# Side-chain changes in a minibinder against a DsrE/DsrF-like protein

The target was a DsrE/DsrF-like family protein from Pseudoxanthobacter, and its sequence here may represent a single domain.

Target sequence: MATGAARPIPAPPLRRTLASIAALALATFAMPNAAVAASKAATEAPSSRPGDKVYILIGQHDPIKFSNALKAGGDFLAAGSGKGRVFEIALTGRGILLAIPGSTTAQRDYIAAKRAHPELRLLVCKETADVLQKANKRRIPYLPGVRIAPCRDLLANYSKDGYQRALGF

The starting minibinder had 68 residues: MLTKEELLEIMKENNPDLMEEFDEETIKQELLSDGSLEAKAKSKDGSRILYLIIDPDGDSFILIEPAD

A model of the two together, with the target as the first chain:
């Protein structure tokens, strides 16, 4: 007695659509995955050496100096691709204002440089950030990717960690 | 770019208690290359400098530093 003898075919899945979309999506992204993995491995492989870590201090609200540092940092990182290079811009004093969203059009240069060179770092002096927050009685936002860190012993810590100071900006 | 009275009103808006400690007669201002305005005043005892920064979007910030 053939109650449901034809096991009712559930509403057929849209096989054509699912298979086509899945196959195209997988094929499209499969090749970039290998390139991305190779890129990550190349980025992580060599350890930093002397001269491969550079920093600059910016203690003034100076958008031109900020843009120049971003360009020089990008060139430095590009010239040493795969060598584990790091370029860090340390903002102290009034320089921390450069890292507040909307404070300067030079931030377009930061966004572009950070996207092209993830090894580029931006540090905000924590002590100065705390003073700024207290003086303005409000929370102060900073750009994405900023590291807020103590700066009391900044130069000594850079020296201990093998950084060289960039000059001539 | 701003009058002294306008600068004082913005400084008081940010932190009204601070203006008792700072000498209004020392106010100076400078227009920066990105369109930001930087104004400064000395404390009455000369030990500190108040900076008022007005960014191009019109937001403003006070920062106080030791005078050198």
């Amino acid at each position: 007695m053939a109650t449901g003898a034809a096991r009712p075919i559930p509403a057929p899945p849209l096989r054509r659509t699912l298979a086509s979309i899945a196959a195209l999506a997988l094929a499209t992204f499969a090749m970039p995955n290998a390139a991305v993995a190779a890129s990550k491995a190349a980025t992580e492989a060599p350890s930093s050496r002397p001269g491969d870590k550079v920093y600059i201090l910016i203690g003034q609200h100076d958008p031109i100096k900020f843009s120049n540092a971003l360009k020089a940092g990008g060139d430095f990182l590009a010239a040493g691709s795969g060598k584990g290079r790091v370029f860090e811009i340390a903002l102290t004093g009034r320089g921390i204002l450069l890292a507040i969203p909307g404070s300067t059009t030079a931030q377009r240069d930061y966004i572009a440089a950070k996207r092209a060179h993830p090894e580029l770092r931006l540090l905000v002096c924590k002590e100065t950030a705390d003073v700024l927050q207290k003086a303005n009685k409000r929370r102060i936002p900073y750009l994405p990717g900023v590291r807020i860190a103590p700066c009391r012993d900044l130069l000594a810590n850079y020296s201990k960690d093998g950084y060289q100071r960039a000059l001539g900006f | 770019m701003l009058t002294k009275e306008e600068l004082l009103e913005i400084m008081k808006e940010n932190n009204p208690d601070l203006m008792e400690e700072f000498d209004e007669e020392t106010i100076k201002q400078e227009l920066l290359s990105d369109g930001s305005l930087e104004a400064k005043a000395k404390s009455k005892d000369g030990s500190r400098i108040l900076y008022l920064i007005i960014d191009p979007d019109g937001d403003s910030f006070i920062l106080i530093e030791p005078a050198d």

The site combined helical residues of the target, including R94, L97 and the stretch from V131 to N136, with loop residues such as H61, I100, G102 to T104, R138 and I140. All structures were computed, and every effect on binding is a prediction drawn from them, not a measurement. Each trial modified the working design, meaning the best design up to that point. Changed positions always belong to the binder.

## Contacts around target N136 and R94

The first trial changed I to Y at position 62, in the binder's fourth strand, where the isoleucine made a backbone hydrogen bond to target N136. The variant was predicted to come out behind the working design and was dropped. It had no reliable pose, so any explanation is tentative, but a large aromatic ring may fit poorly beside that bond.

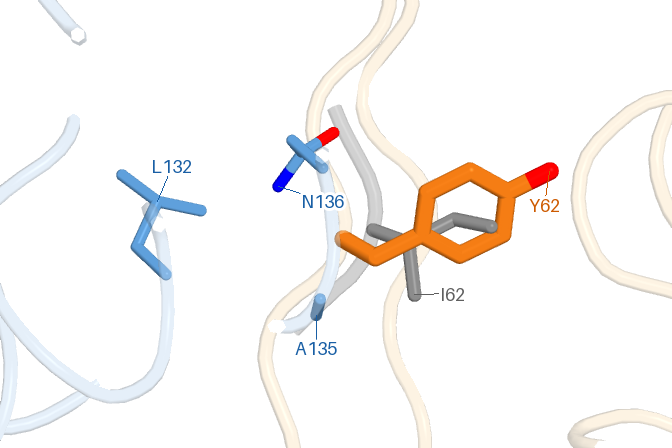
I to Y at position 62 near target L132, A135 and N136, with the old side chain gray, the new one orange and target residues blue. Here and below, any dashes link polar atoms that lie close in one sampled model; the text goes by what most predictions agree on, which may be fewer bonds.

Next came N to I at position 14, in the first helix, where the asparagine only grazed target A135 and N136. This likely made the binder tighter, and it was kept. The isoleucine packed against N136, suggesting that a branched nonpolar group covered this surface better than an amide.

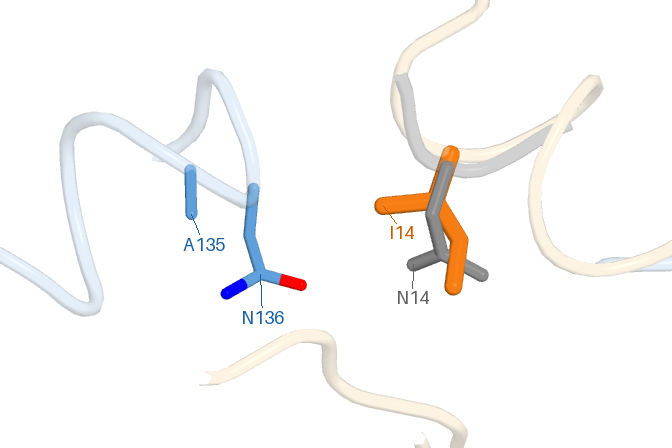
N to I at position 14 near target A135 and N136, with the old binder laid onto the new pose.

The third trial combined I to V at position 14, I to Q at 62 and I to M at 64. Binder I14 had packed on target N136, I62 had touched A135 and hydrogen-bonded to N136, and I64 had brushed V131 and A135. Predicted binding was far weaker, and the set was discarded. No dependable pose emerged. Less nonpolar packing at 14 or 62 may have contributed, but no single change could be blamed.

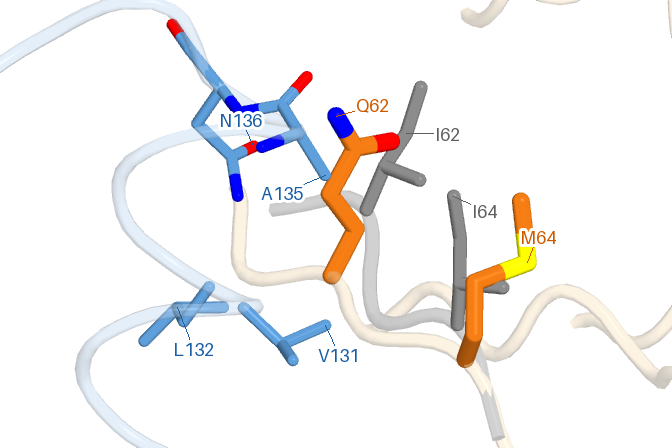
I to Q at position 62 and I to M at 64, laid onto the earlier pose near target V131, L132, A135 and N136.

At position 65, in the fourth strand, E was changed to H. The glutamate had packed on target R94, formed a salt bridge with it and hydrogen-bonded to its backbone. The variant was expected to fall behind the working design and was set aside. Histidine made only faint contact with G93 and R94, apparently offering little in exchange for those interactions.

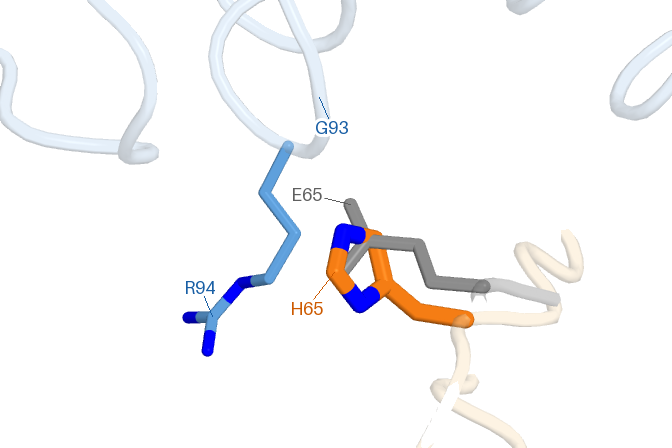
E to H at position 65 beside target G93 and R94.

The following trial paired I to L at position 62 with E to Q at 65, replacing the residues that engaged target A135 and N136, and R94, respectively. Together they likely tightened binding, and both were carried forward. L62 kept the backbone bond to N136, while Q65 packed on target G93. Neither could be credited alone, but the salt bridge from position 65 appeared dispensable, so its loss may not fully explain the histidine result.

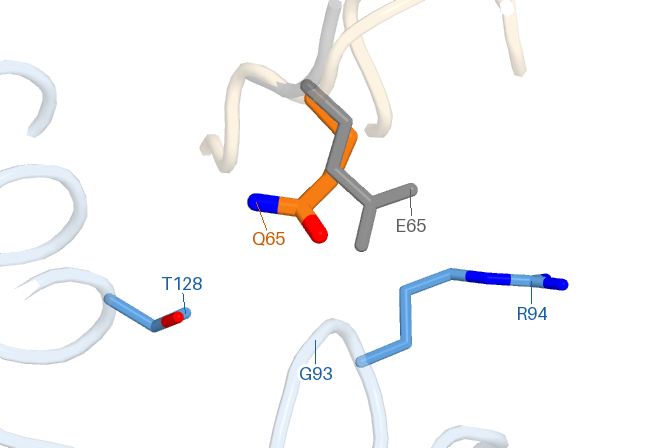
E to Q at position 65 near target G93, R94 and T128.

## The sheet facing target H61, L97 and L132

In the third strand, I was changed to H at position 53, which had packed on target L97. The variant was likely tighter than the working design and replaced it. Histidine retained L97 and also reached target H61, which gained a hydrogen bond from binder D34. A flat, partly polar ring plausibly suited this boundary between a leucine and a histidine.

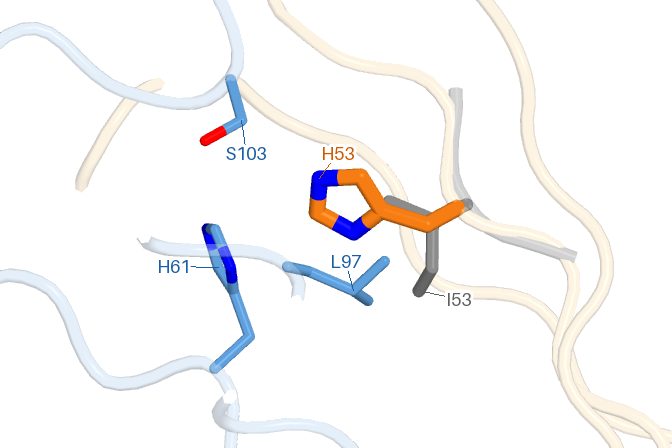
I to H at position 53 near target H61, L97 and S103.

Another trial combined Y to W at position 51, L to W at 63 and I to T at 64. Binder Y51 had packed on and hydrogen-bonded to target R94, L63 had contacted R94, T128 and L132, and I64 had skimmed V131. The variant was predicted to come out far behind and was rejected. W51 lost the hydrogen bond, W63 additionally reached target G93 and I96, and T64 remained marginal. Despite gains elsewhere, including a salt bridge from binder D17 to target K137, binder E38 and Q65 lost their packing on R94 and G93. The tryptophans may have crowded this region, although neither was tested alone.

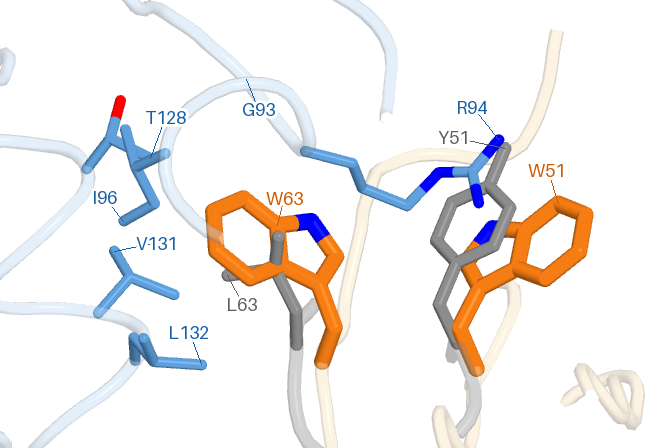
L to W at position 63 and Y to W at 51 near target G93, R94, I96, T128, V131 and L132.

S was then changed to W at position 60, where the fourth strand made a backbone hydrogen bond to target R138. This likely made the binder much looser, and serine stayed. The variant could not be placed with confidence, leaving the cause unresolved, though such bulk may have disturbed the binder's own structure.

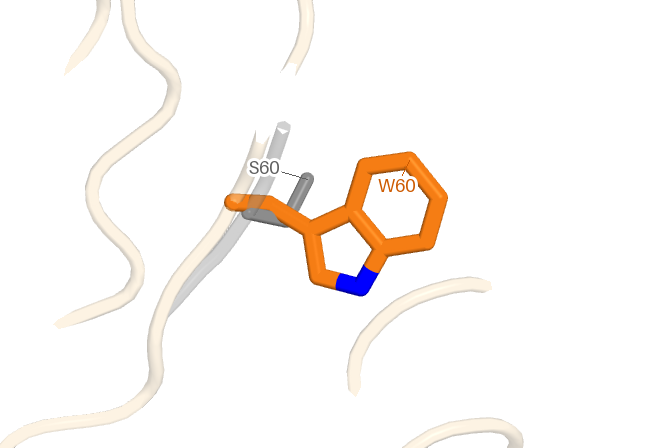
S to W at position 60, with the variant laid onto the earlier pose.

The neighboring change was F to I at position 61, whose ring had rested on target I100, R138 and I140. Binding was likely on par with the working design, which was retained. Isoleucine contacted I100 and L132 instead. Binder L63 gained target L97 but lost T128, and binder E38 lost its packing on R94. The smaller hydrophobe seemed to redistribute packing without net benefit.

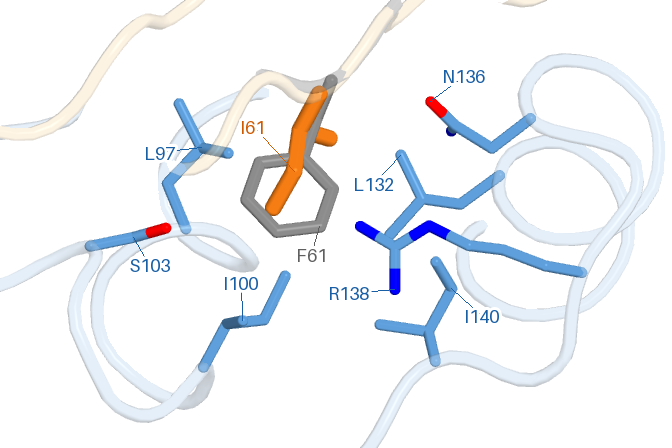
F to I at position 61 near target L97, I100, L132, R138 and I140.

At position 64, I was changed to P, replacing a side chain that scarcely met target V131. The variant was expected to come out ahead and became the working design. Proline packed on V131 and A135, and binder L18 also reached A135, although the bond from binder D34 to target H61 disappeared. The compact ring probably fitted closely against these small nonpolar residues and may also have stiffened the backbone.

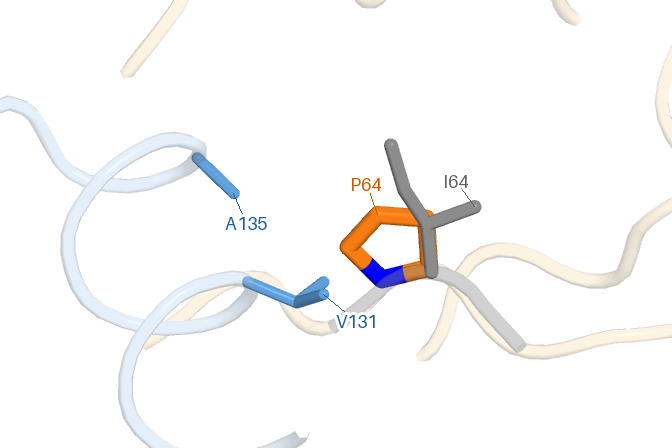
I to P at position 64 beside target V131 and A135.

F to Y at position 61 was then paired with L to V at 62. The phenylalanine had covered target I100, R138 and I140, and the leucine had supplied the backbone bond to N136. The pair likely left binding neither tighter nor looser and was not adopted. Those contacts persisted, with Y61 adding N136 and V62 adding A135. Binder Y51 hydrogen-bonded to target R94 and L63 reached V131, while L18 lost A135. These conservative changes appeared to be tolerated together.

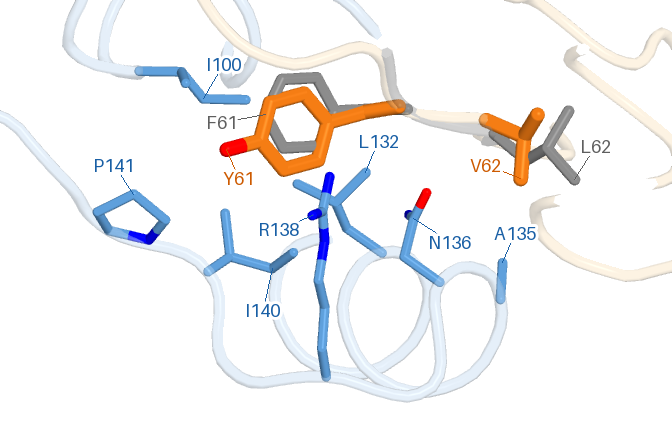
F to Y at position 61 and L to V at 62 near target I100, A135, N136, R138 and I140.

In the first strand, L was changed to F at position 32, which lay in light contact with target H61. The variant was likely as tight as the working design, so leucine remained. The ring packed on H61, and binder S36 gained a hydrogen bond to it; the contacts did not explain why this brought no advantage.

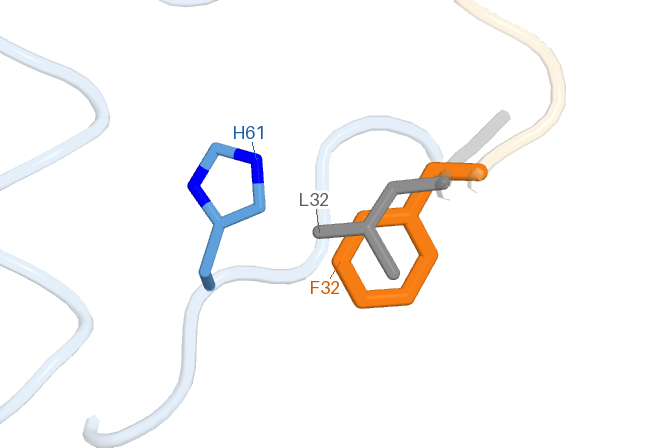
L to F at position 32 beside target H61.

The next trial changed L to K at position 62, the site of the backbone bond to target N136. It was predicted to fall far behind and was discarded. No trustworthy pose was found. Tyrosine, glutamine and lysine had each appeared here in unfavorable variants, and leucine and valine in acceptable ones, suggesting a preference for moderate aliphatic side chains.

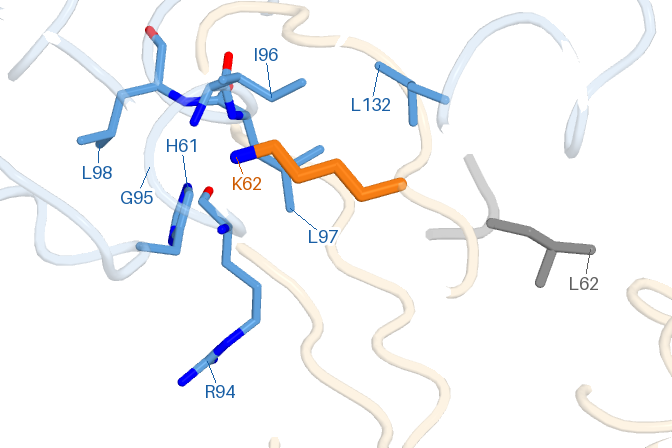
L to K at position 62, laid onto the earlier pose near target H61, R94, L97 and L132.

At position 63, L was changed to G, removing a side chain that lay against target R94, T128 and L132. This likely loosened binding greatly, and leucine was retained. Only a trace of contact with L132 survived. Glycine probably left a cavity and made the strand more flexible.

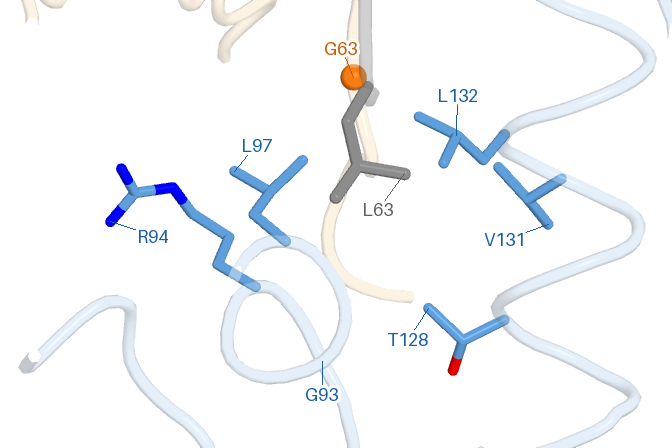
L to G at position 63 near target R94, L97, T128, V131 and L132.

## The rim around target H61 and G102 to T105

D was changed to Y at position 57, a loop residue at the fringe of target G102. The variant was likely on par with the working design and was not kept. Tyrosine packed on G102, but the pose shifted, so the result could not be read as a purely local effect.

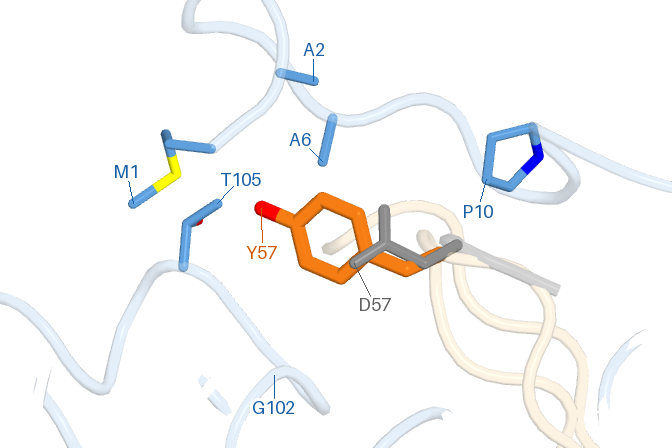
D to Y at position 57, with the old binder laid onto the new pose and target M1, A2, A6, P10, G102 and T105 drawn.

In the second strand, S was changed to L at position 36, which had only grazed target H61. The variant was expected to come out level, and serine stayed. Leucine packed on H61, binder D34 hydrogen-bonded to target T105, and binder F61 reached L97. As at position 32, extra bulk beside H61 apparently added little.

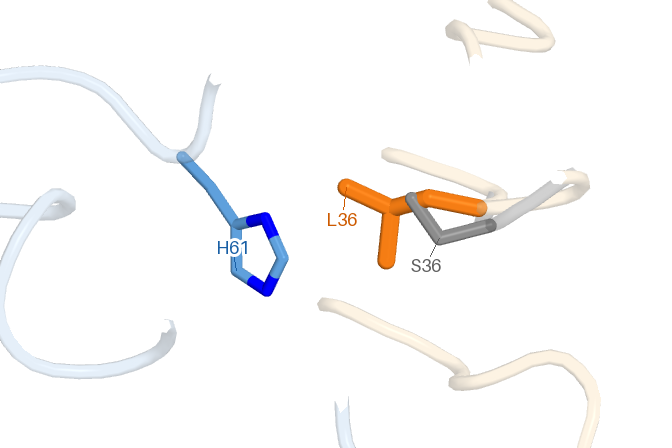
S to L at position 36 beside target H61, with the old binder laid onto the new pose.

A further trial combined D to N at position 55, P to I at 56 and D to A at 57. Binder D55, in the third strand, had packed on target G102; in the adjoining loop, P56 had brushed G102 and T104, and D57 had brushed G102. The set likely made the binder tighter and was kept. N55 packed on S103 and I56 on S103 and T104, while A57 stayed peripheral. Binder D34 regained its bond to target H61 and binder F61 reached L97, but D59, S60 and F61 all lost their interactions with target R138. Neutral side chains may have suited this uncharged target loop better than aspartates, though the individual contributions were not separated.

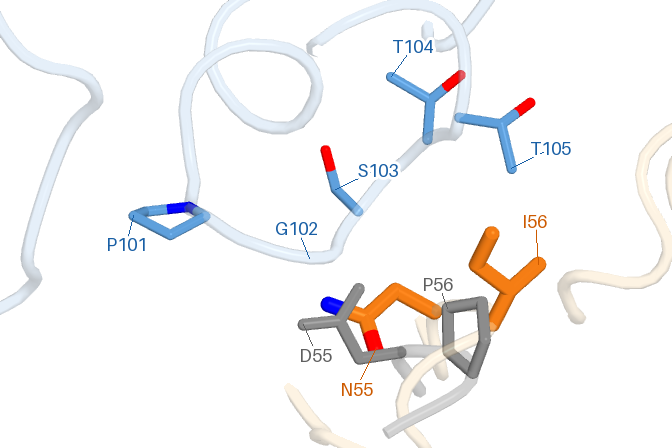
P to I at position 56 and D to N at 55 beside target P101 to T105.

## What the target asks of a binder

That variant was the best design overall. It carried I14, H53, N55, I56, A57, L62, P64 and Q65, had a confidently modeled interface, and was predicted to bind far better than the start.

Final sequence: MLTKEELLEIMKEINPDLMEEFDEETIKQELLSDGSLEAKAKSKDGSRILYLHINIAGDSFLLPQPAD

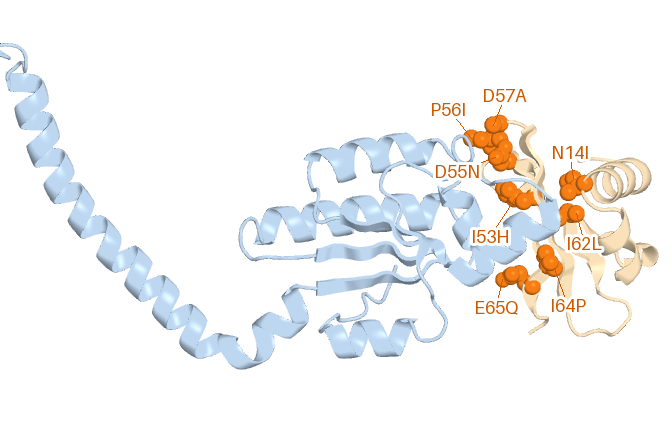
The final complex, with the target pale blue, the binder pale orange and side chains that differ from the start shown as orange spheres.

The predictions favored an interface built on the binder's fourth strand: a hydrophobic or aromatic residue at 61 against target I100, a moderate aliphatic residue at 62 with its backbone bonded to N136, leucine at 63 against R94 and L132, and proline at 64 against V131 and A135. Around it, they favored isoleucine at 14 on target N136, histidine at 53 between H61 and L97, and, as a group, neutral residues at 55 to 57 beside G102 to T104. Binder E38 and Y51 remained against target R94, whereas the salt bridges from positions 59 and 65 appeared dispensable.

The predictions argued against tryptophan at 60, tyrosine or lysine at 62, glycine at 63, histidine at 65, and the combination containing tryptophans at 51 and 63. Larger side chains at 32, 36 and 57 added contact without improving predicted binding.